# Minibinder variants against a Variovorax carboxypeptidase regulatory-like domain-containing protein

The target was a carboxypeptidase regulatory-like domain-containing protein from Variovorax.

Target sequence: MNIIAPILLAAGLAALQPAASGAPFVDAPVLAPGTHASGGISEEDREEMRQKQGLYTLHLAFAEARSGAYLAGITLLIEPLDRGAPLGPYADCGPLFNVALRPGAYRVTAIYQGATRTKTVRVGKAATQATLYWPEPGDS

Starting binder sequence: SIPTTPGEIEAEEERIRQILREYQPDASDDEVEAEAEVVYLLFRQVWLDPSKRERVREIIARDFSGNPALARALQARAAEL

Predicted starting complex, target first:
């Protein structure tokens, strides 16, 4: 129920408004499936990624379970459950990872320092956000 | 040689699962299966482009740094590719 998400769809009012000047509309290019960005180590980098995240249909974060501290150095694999080739493995991801995916169900596998997490996500037209969590280092 | 048939692919994935189970006795089957898929696709990069062997060995060392014996076992397999 984020006001931003409905406003962004309705703020396509410029994209849905006919060109008053009579010039033909050219739809904005969508990102090719598999296009991705990772980063967010600094606060400035995270803000930049946040401003661009609307270009991507899946937004991932990697964090420590108790503290919420961001984690980097993630190896990431994204597998379509329906059809298509796996994306990745991508080394050195995080703390944020955004990717343009076709709608569908995906299995996300992330490895951080020998600890593996998996999560099934469903990607639709609205962006999907998910966070994967690891226990604190040294808990074993 | 590069696994090309479903049987060859499954045999290599099972070899990787056996290594993972040996060095991770408490890991669940789901964890082993997910890790094996990651490792198999890393090994496939080496089969398709042998110049990536050292990069893949570095990725394995980082991903399994909490379990150095496992990392060494997977790296030894990567060297045989």
């Amino acid at each position: 129920m984020n006001i931003i998400a409905p406003i962004l769809l309705a703020a396509g009012l410029a994209a849905l408004q006919p060109a008053a000047s009579g010039a033909p509309f050219v739809d904005a290019p969508v990102l090719a499936p598999g296009t991705h960005a990772s980063g967010g180590i600094s606060e400035e980098d995270r803000e930049e990624m946040r401003q661009k995240q609307g270009l991507y249909t899946l937004h991932l974060a990697f964090a420590e379970a108790r503290s919420g501290a961001y984690l980097a150095g993630i190896t990431l694999l994204i597998e379509p459950l329906d059809r298509g080739a796996p994306l990745g493995p991508y080394a050195d991801c995080g703390p944020l990872f955004n990717v343009a995916l076709r709608p569908g169900a995906y299995r996300v596998t992330a490895i951080y320092q020998g600890a593996t997490r998996t999560k099934t996500v469903r990607v639709g037209k609205a962006a999907t956000q998910a966070t994967l969590y690891w226990p604190e280092p040294g808990d074993s | 040689s590069i696994p090309t048939t479903p049987g060859e692919i499954e045999a290599e994935e099972e070899r990787i699962r056996q290594i993972l189970r040996e060095y991770q006795p408490d890991a669940s089957d789901d964890e082993v299966e997910a890790e094996a898929e990651v490792v198999y696709l890393l090994f496939r990069q080496v089969w398709l482009d042998p110049s990536k062997r050292e990069r893949v060995r570095e990725i394995i060392a980082r991903d399994f740094s909490g379990n150095p014996a496992l990392a060494r076992a997977l790296q030894a397999r990567a060297a045989e590719l």

All structures and binding effects described here were predicted by computation, and none was measured.

## Round 1: Ser65Asn

Given Ser65Asn, the variant was expected to bind less well than the incumbent, the best design so far, which at this point was the starting binder. In a binder loop, Ser65 had only grazed target Gln113. Asn65 lay against Gln113 and hydrogen-bonded to it and to the target's Gly114 backbone, while binder Ala34 gained contact with target Thr109. These gains did not explain the decline, and the mutation was dropped.

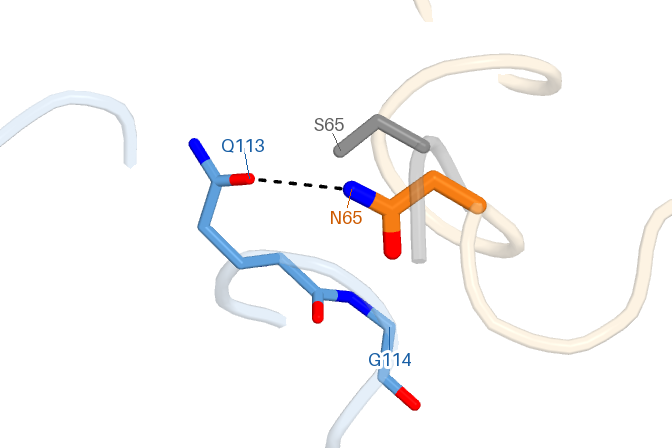
Ser65Asn beside target Gln113 and Gly114, with the old side chain in gray, the new one in orange and target residues in blue. The close-ups each come from a single predicted structure, whose polar contacts are dashed; the description keeps to bonds found in a majority of the models.

## Round 2: Ala34Ile

Computationally, the binder carrying Ala34Ile bound far less favorably than the incumbent. Ala34, on binder helix 2, had brushed target Thr109, Thr116 and Thr118. With isoleucine, no reliable complex emerged, possibly because a bulky, branched side chain did not fit so close to the target's strands.

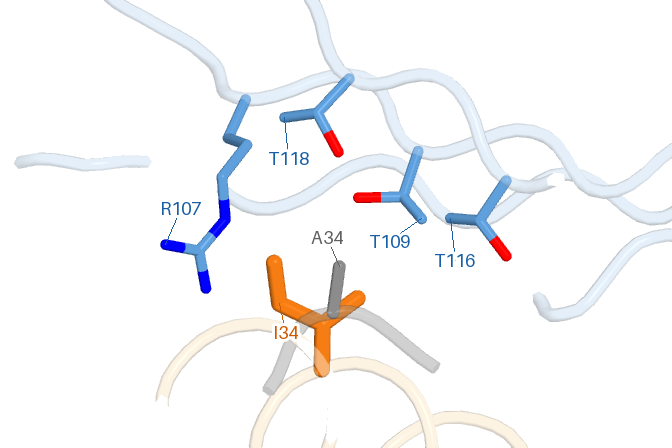
Ala34Ile near target Arg107, Thr109, Thr116 and Thr118.

## Round 3: Val38Met

Upon Val38Met, the complex was predicted to form less readily. Val38, on helix 2, had rested on a hydrophobic patch of target Leu77, Pro89 and Ile111. Methionine kept those partners and also reached target Thr75, Leu76 and Thr109. The wider reach may not have repaid the cost of holding a long, flexible side chain still, and valine was retained.

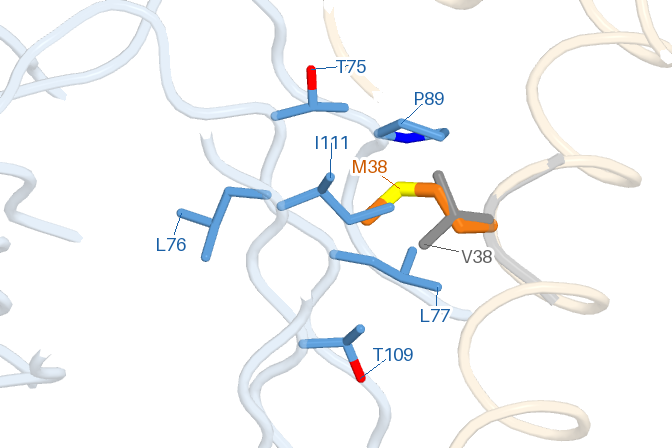
Val38Met among target Thr75, Leu76, Leu77, Pro89, Thr109 and Ile111.

## Round 4: Val38Ser

With Val38Ser in place, the modelled binder held the target much more loosely than the incumbent did. It could not be placed with confidence. Small, polar serine presumably left the patch of target Leu77, Pro89 and Ile111 poorly covered. Together with the methionine result, this suggested a site suited to a compact hydrophobic residue.

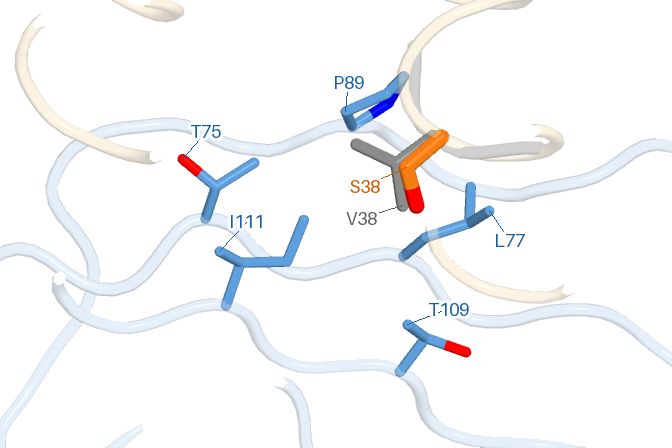
Val38Ser laid onto the incumbent's pose, near target Leu77, Pro89 and Ile111.

## Round 5: Arg62Gln

The predicted binding verdict for Arg62Gln: greatly worsened. Arg62, on binder helix 3, had formed a salt bridge with Asp92 in a target loop, and the variant had no dependable binding pose. Neutral glutamine could not supply the charge attraction on which this version of the interface apparently relied.

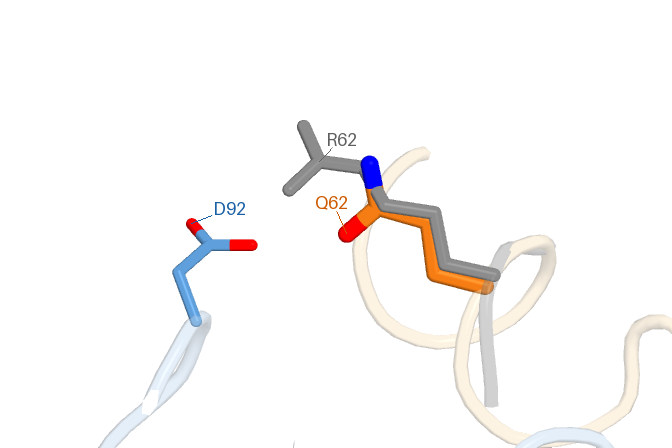
Arg62Gln laid onto the incumbent's pose, beside target Asp92.

## Round 6: Val32Ile + Arg62Gln

Val32Ile + Arg62Gln versus the incumbent: far weaker in prediction. Val32, on helix 2, had made no lasting contact with the target. Enlarging it did not make up for removing the salt bridge to target Asp92, and the complex again remained uncertain.

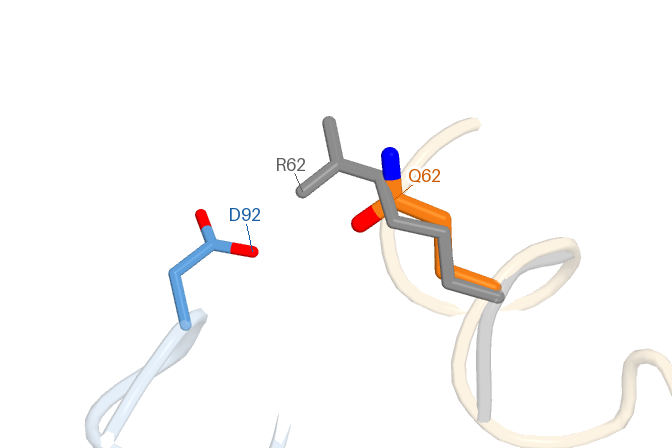
Arg62Gln from the double mutant, overlaid on the incumbent's pose near target Asp92.

## Round 7: Glu35Gly + Phe64Tyr

Given Glu35Gly + Phe64Tyr, the variant was expected to fall far short of the incumbent in binding. Binder Glu35 had leaned on target Thr116 and hydrogen-bonded to it, while Phe64 on helix 3 had skimmed target Ile111 and Gly114. No trustworthy pose was obtained. Glycine removed a bonding side chain and may have loosened helix 2, but its effect could not be separated from the tyrosine's.

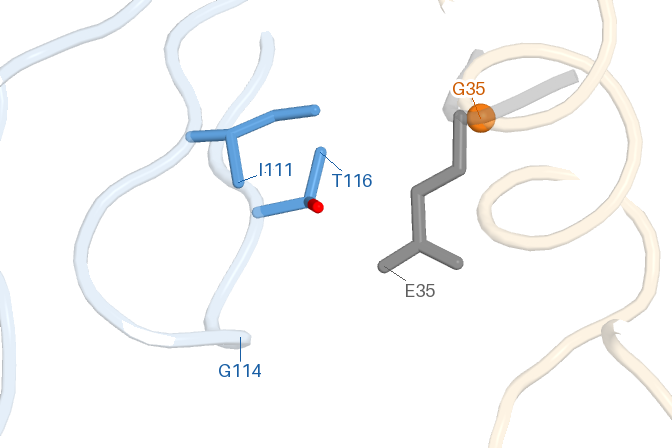
Glu35Gly overlaid on the incumbent's pose, near target Ile111, Gly114 and Thr116.

## Round 8: Glu37Arg

Computationally, the binder carrying Glu37Arg bound far more favorably than the incumbent, and replaced it. Glu37, on helix 2, had touched target Leu77 but held its negative charge close to target Glu79. Arginine lay against target Glu79 and Arg107 and formed a salt bridge with Glu79. Turning repulsion into attraction probably outweighed both the lost Leu77 contact and the like charge of Arg107 nearby.

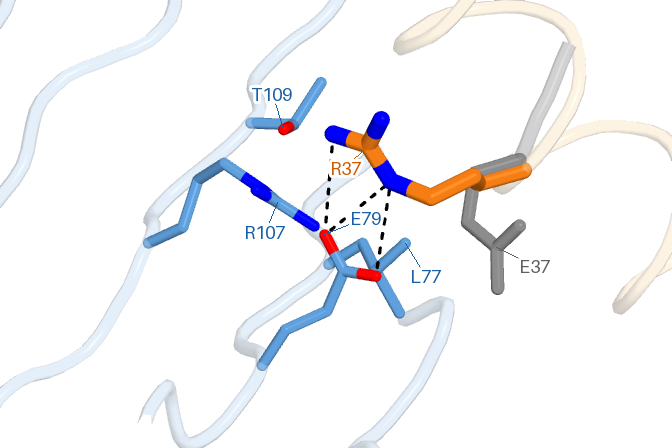
Glu37Arg with target Leu77, Glu79, Arg107 and Thr109.

## Round 9: Gln45Arg + Arg62Gln

Upon Gln45Arg + Arg62Gln, the complex was predicted to form more readily, and both mutations joined Arg37 in the incumbent. Gln45, on helix 2, had scarcely reached target Pro89, whereas Arg45 rested on it and hydrogen-bonded to its backbone. Binder Gln62 traded the salt bridge for hydrogen bonds to target Asp92 and the Gly73 backbone.

Arg62Gln had been very costly in rounds 5 and 6, so the binder's new Arg37 and Arg45 may have made the old bridge dispensable. Neither mutation was tested alone on this background, so the credit belonged to the pair.

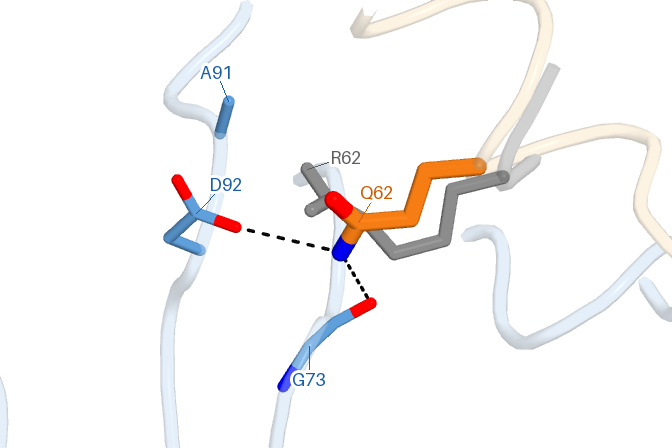
Arg62Gln with target Gly73, Ala91 and Asp92.

## Round 10: Arg37Pro + Arg55Lys

With Arg37Pro + Arg55Lys in place, the modelled binder held the target much more loosely. Lys55, on helix 3, preserved the salt bridge that Arg55 had made with target Asp92. Binder Pro37 touched target Leu77 but lost the bridge to Glu79. That loss, along with proline's tendency to disrupt helices, seemed the likelier cause.

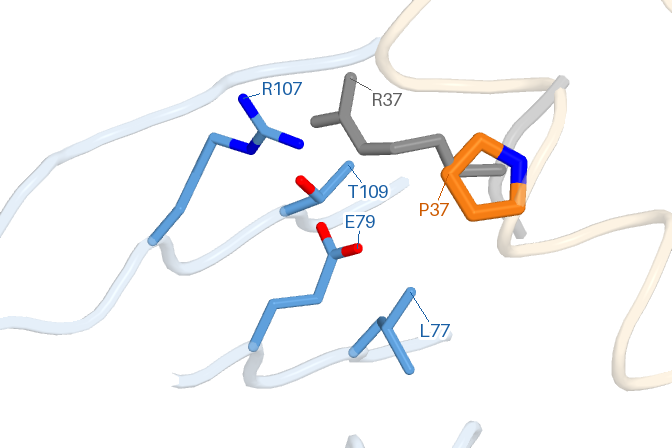
Arg37Pro near target Leu77, Glu79, Arg107 and Thr109.

## Round 11: Ala34Ser

The predicted binding verdict for Ala34Ser: sharply worsened. Although target Thr109, Thr116 and Thr118 offered nearby hydroxyl groups, the variant found no convincing pose. Serine favors helices less than alanine and is harder to strip of water. Since isoleucine had also fared badly, the position seemed to call for a residue both small and nonpolar.

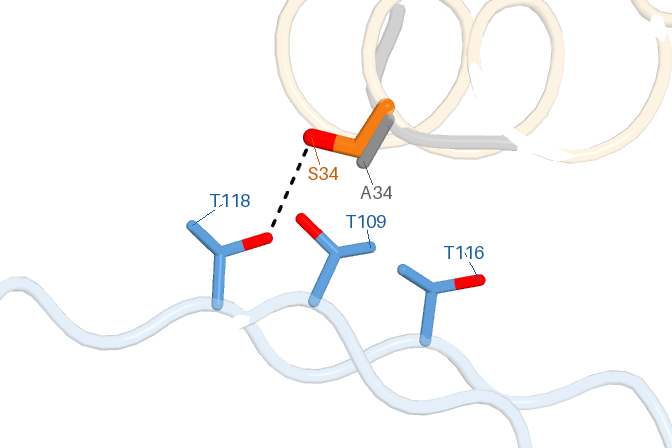
Ala34Ser facing target Thr109, Thr116 and Thr118.

## Round 12: Arg45Trp

Arg45Trp versus the incumbent: much weaker computed binding. Tryptophan gave up arginine's packing and backbone hydrogen bond at target Pro89 and found no stable partner of its own. A new contact between binder Ala34 and target Thr109 did not compensate. The rigid ring probably could not reach the loop backbone as flexible arginine had.

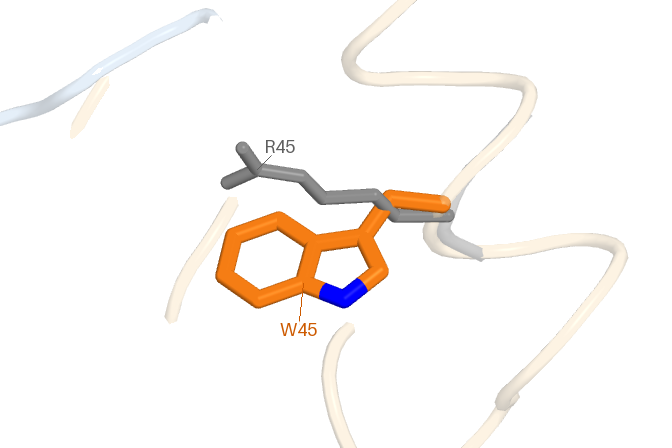
Arg45Trp with the old binder laid onto the new pose and no target residue near enough to draw.

## Round 13: Arg37Asp

Given Arg37Asp, the variant was expected to trail the incumbent in binding by a wide margin. Its position on the target could not be established. Aspartate removed the positive partner of target Glu79 and presumably restored the repulsion that the starting glutamate had faced.

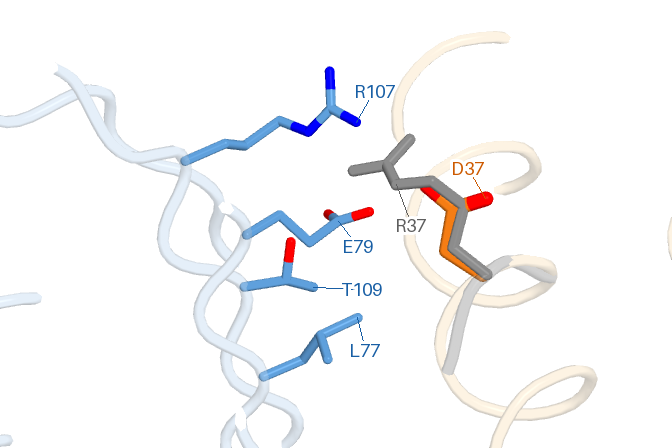
Arg37Asp laid onto the incumbent's pose, near target Leu77, Glu79, Arg107 and Thr109.

## Round 14: Arg37Met

Computationally, the binder carrying Arg37Met bound less favorably than the incumbent. Methionine settled on target Leu77 and binder Ala34 met target Thr109, but the bridge to Glu79 was gone. The setback was smaller than with aspartate, consistent with a preference here for positive over neutral, and neutral over negative.

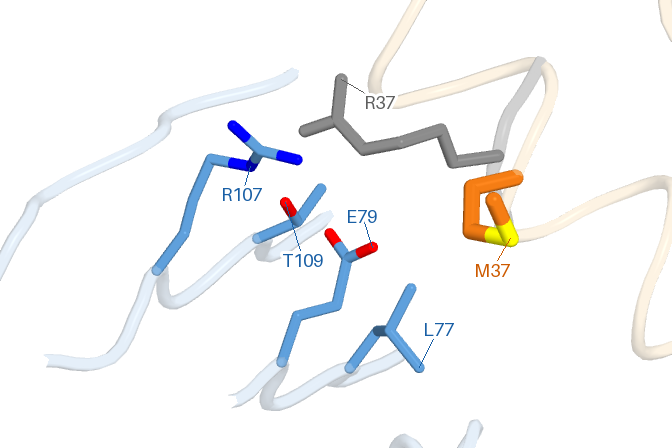
Arg37Met beside target Leu77, Glu79, Arg107 and Thr109.

## Round 15: Arg37Tyr + Val38Leu

Upon Arg37Tyr + Val38Leu, the complex was predicted to form far less readily. Binder Tyr37 spread over target Leu77, Glu79 and Pro86 without a salt bridge. Leu38 kept valine's partners and added target Thr75. Broader packing apparently could not replace the charge pair, although the larger residue at position 38 may also have hurt.

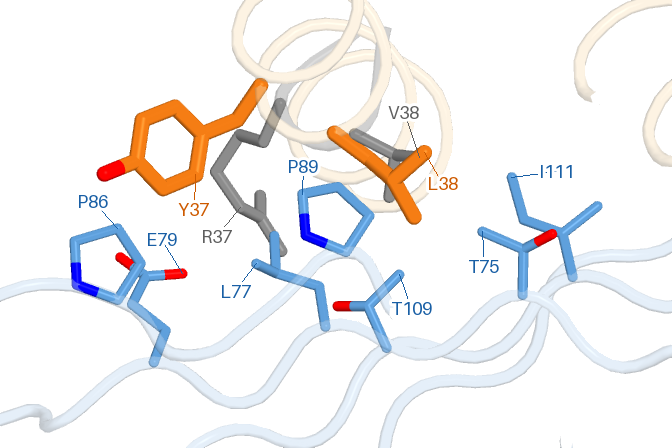
Arg37Tyr + Val38Leu with target residues including Thr75, Leu77, Glu79, Pro86, Pro89 and Ile111.

## Round 16: Glu35Pro + Leu42Gly

With Glu35Pro + Leu42Gly in place, the modelled binder held the target far more loosely. Binder Pro35 still touched target Thr116 but made no hydrogen bond, and Gly42 lost leucine's hydrophobic contact with target Pro89. Both new residues are poor helix formers, so a less stable helix 2 may have compounded these losses.

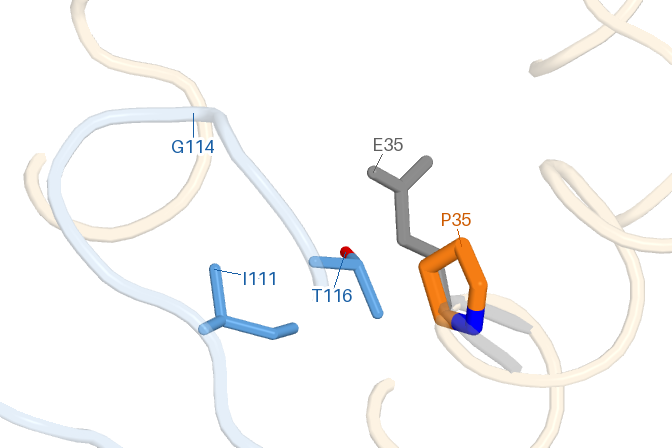
Glu35Pro near target Ile111, Gly114 and Thr116.

## Round 17: Glu35Pro + Arg37Gln

The predicted binding verdict for Glu35Pro + Arg37Gln: greatly worsened. Proline again met target Thr116 without a hydrogen bond, while glutamine lay on target Leu77 instead of pairing with Glu79. Helix 2 thus lost polar links to separate target strands, and either loss could have contributed.

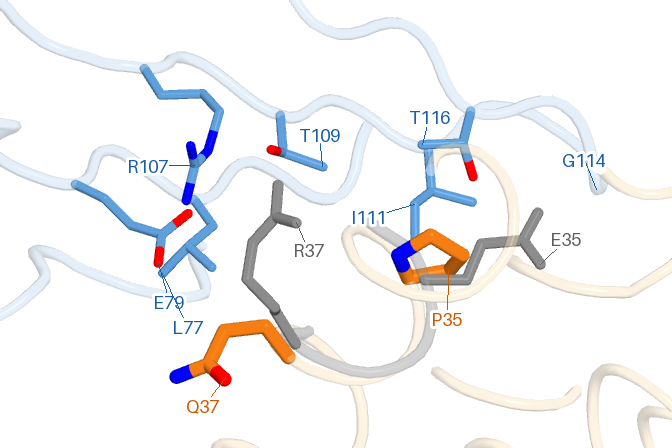
Glu35Pro + Arg37Gln with target residues including Leu77, Glu79, Arg107 and Thr116.

## Round 18: Arg37Tyr + Ile59Phe

Given Arg37Tyr + Ile59Phe, the variant was expected to bind far less well than the incumbent. Ile59, on helix 3, had sat against target Ala91. Without a reliable pose, the phenylalanine's fit could not be judged, and removing the positive charge opposite target Glu79 might alone have accounted for the decline.

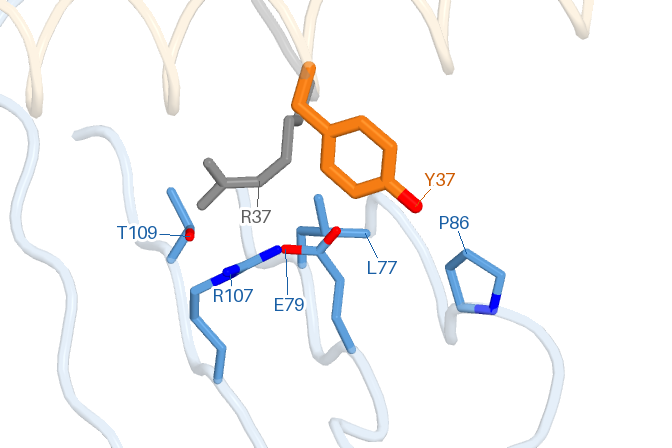
Arg37Tyr overlaid on the incumbent's pose, near target Leu77, Glu79, Pro86 and Arg107.

## Round 19: Asp63Thr

Computationally, the binder carrying Asp63Thr bound more favorably than the incumbent, and took its place. Like aspartate, Thr63 on helix 3 hydrogen-bonded to target Thr75, nestled against Thr75 and Ile111, and shared a backbone hydrogen bond with target Gly114. Elsewhere, binder Gly66 gained a backbone-to-backbone hydrogen bond with target Gln113, while binder Arg45 lost its packing against target Pro89 and binder Gln62 its bond to target Gly73. Uncharged threonine, with its methyl group, may have suited this partly hydrophobic site better and helped the following loop settle.

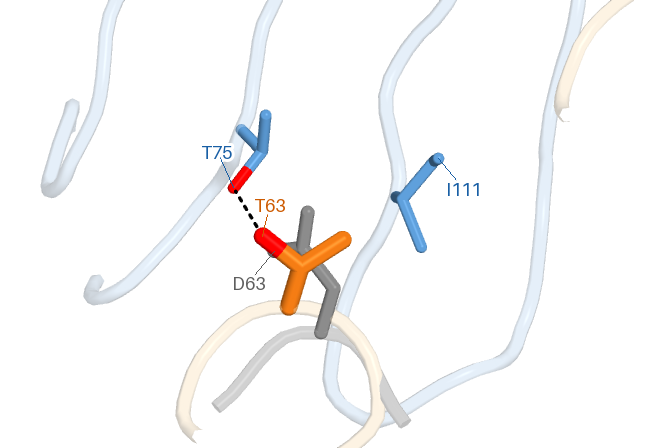
Asp63Thr beside target Thr75 and Ile111.

## Final design: Glu37Arg + Gln45Arg + Arg62Gln + Asp63Thr

The best design of the series carried these four mutations. Its predicted binding was far better than that of the starting binder, and its interface was modelled with confidence.

Final binder sequence: SIPTTPGEIEAEEERIRQILREYQPDASDDEVEAEARVVYLLFRRVWLDPSKRERVREIIAQTFSGNPALARALQARAAEL

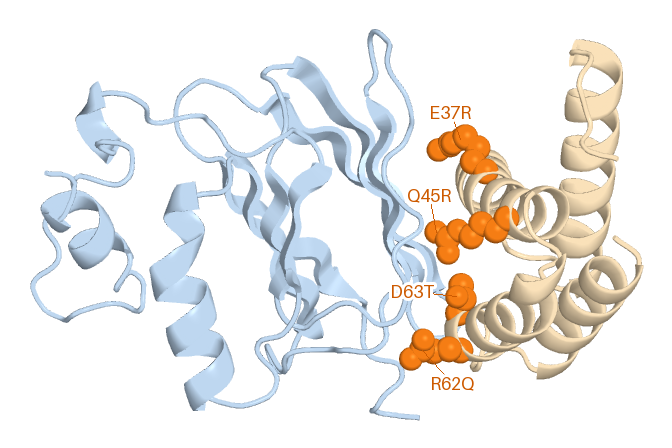
The whole final complex, with the target in pale blue, the binder in pale orange and side chains that differ from the start as orange spheres.

## What the target wanted from a binder

The predictions favored a hydrophobic center on binder helix 2, with compact Val38 against target Leu77, Pro89 and Ile111, Leu41 against target Leu77, Pro86 and Pro89, and Leu42 against Pro89. Around it, they favored positive Arg37 opposite target Glu79, the clearest single gain, along with a small, nonpolar Ala34. Long polar side chains supplied hydrogen bonds, from Glu35 to target Thr116 and from Arg45 to the target's Pro89 backbone.

On helix 3, the preferred binder placed hydrophobic Ile59 on target Ala91 and neutral Thr63 on target Thr75 and Ile111, with the backbones of Thr63 and the loop residue Gly66 bonded to target Gly114 and Gln113. Position 62 offered a polar partner to target Asp92, though glutamine served only alongside Arg37 and Arg45.

The predictions disfavored acidic or neutral replacements for binder Arg37, bulk or polarity at 34, a longer or polar residue at 38, and tryptophan at 45. Variants with proline or glycine in helix 2 also fared poorly, although each carried a second mutation. Extra contacts alone were a poor guide to predicted binding, which appeared to depend more on matching charge and side-chain size to each site.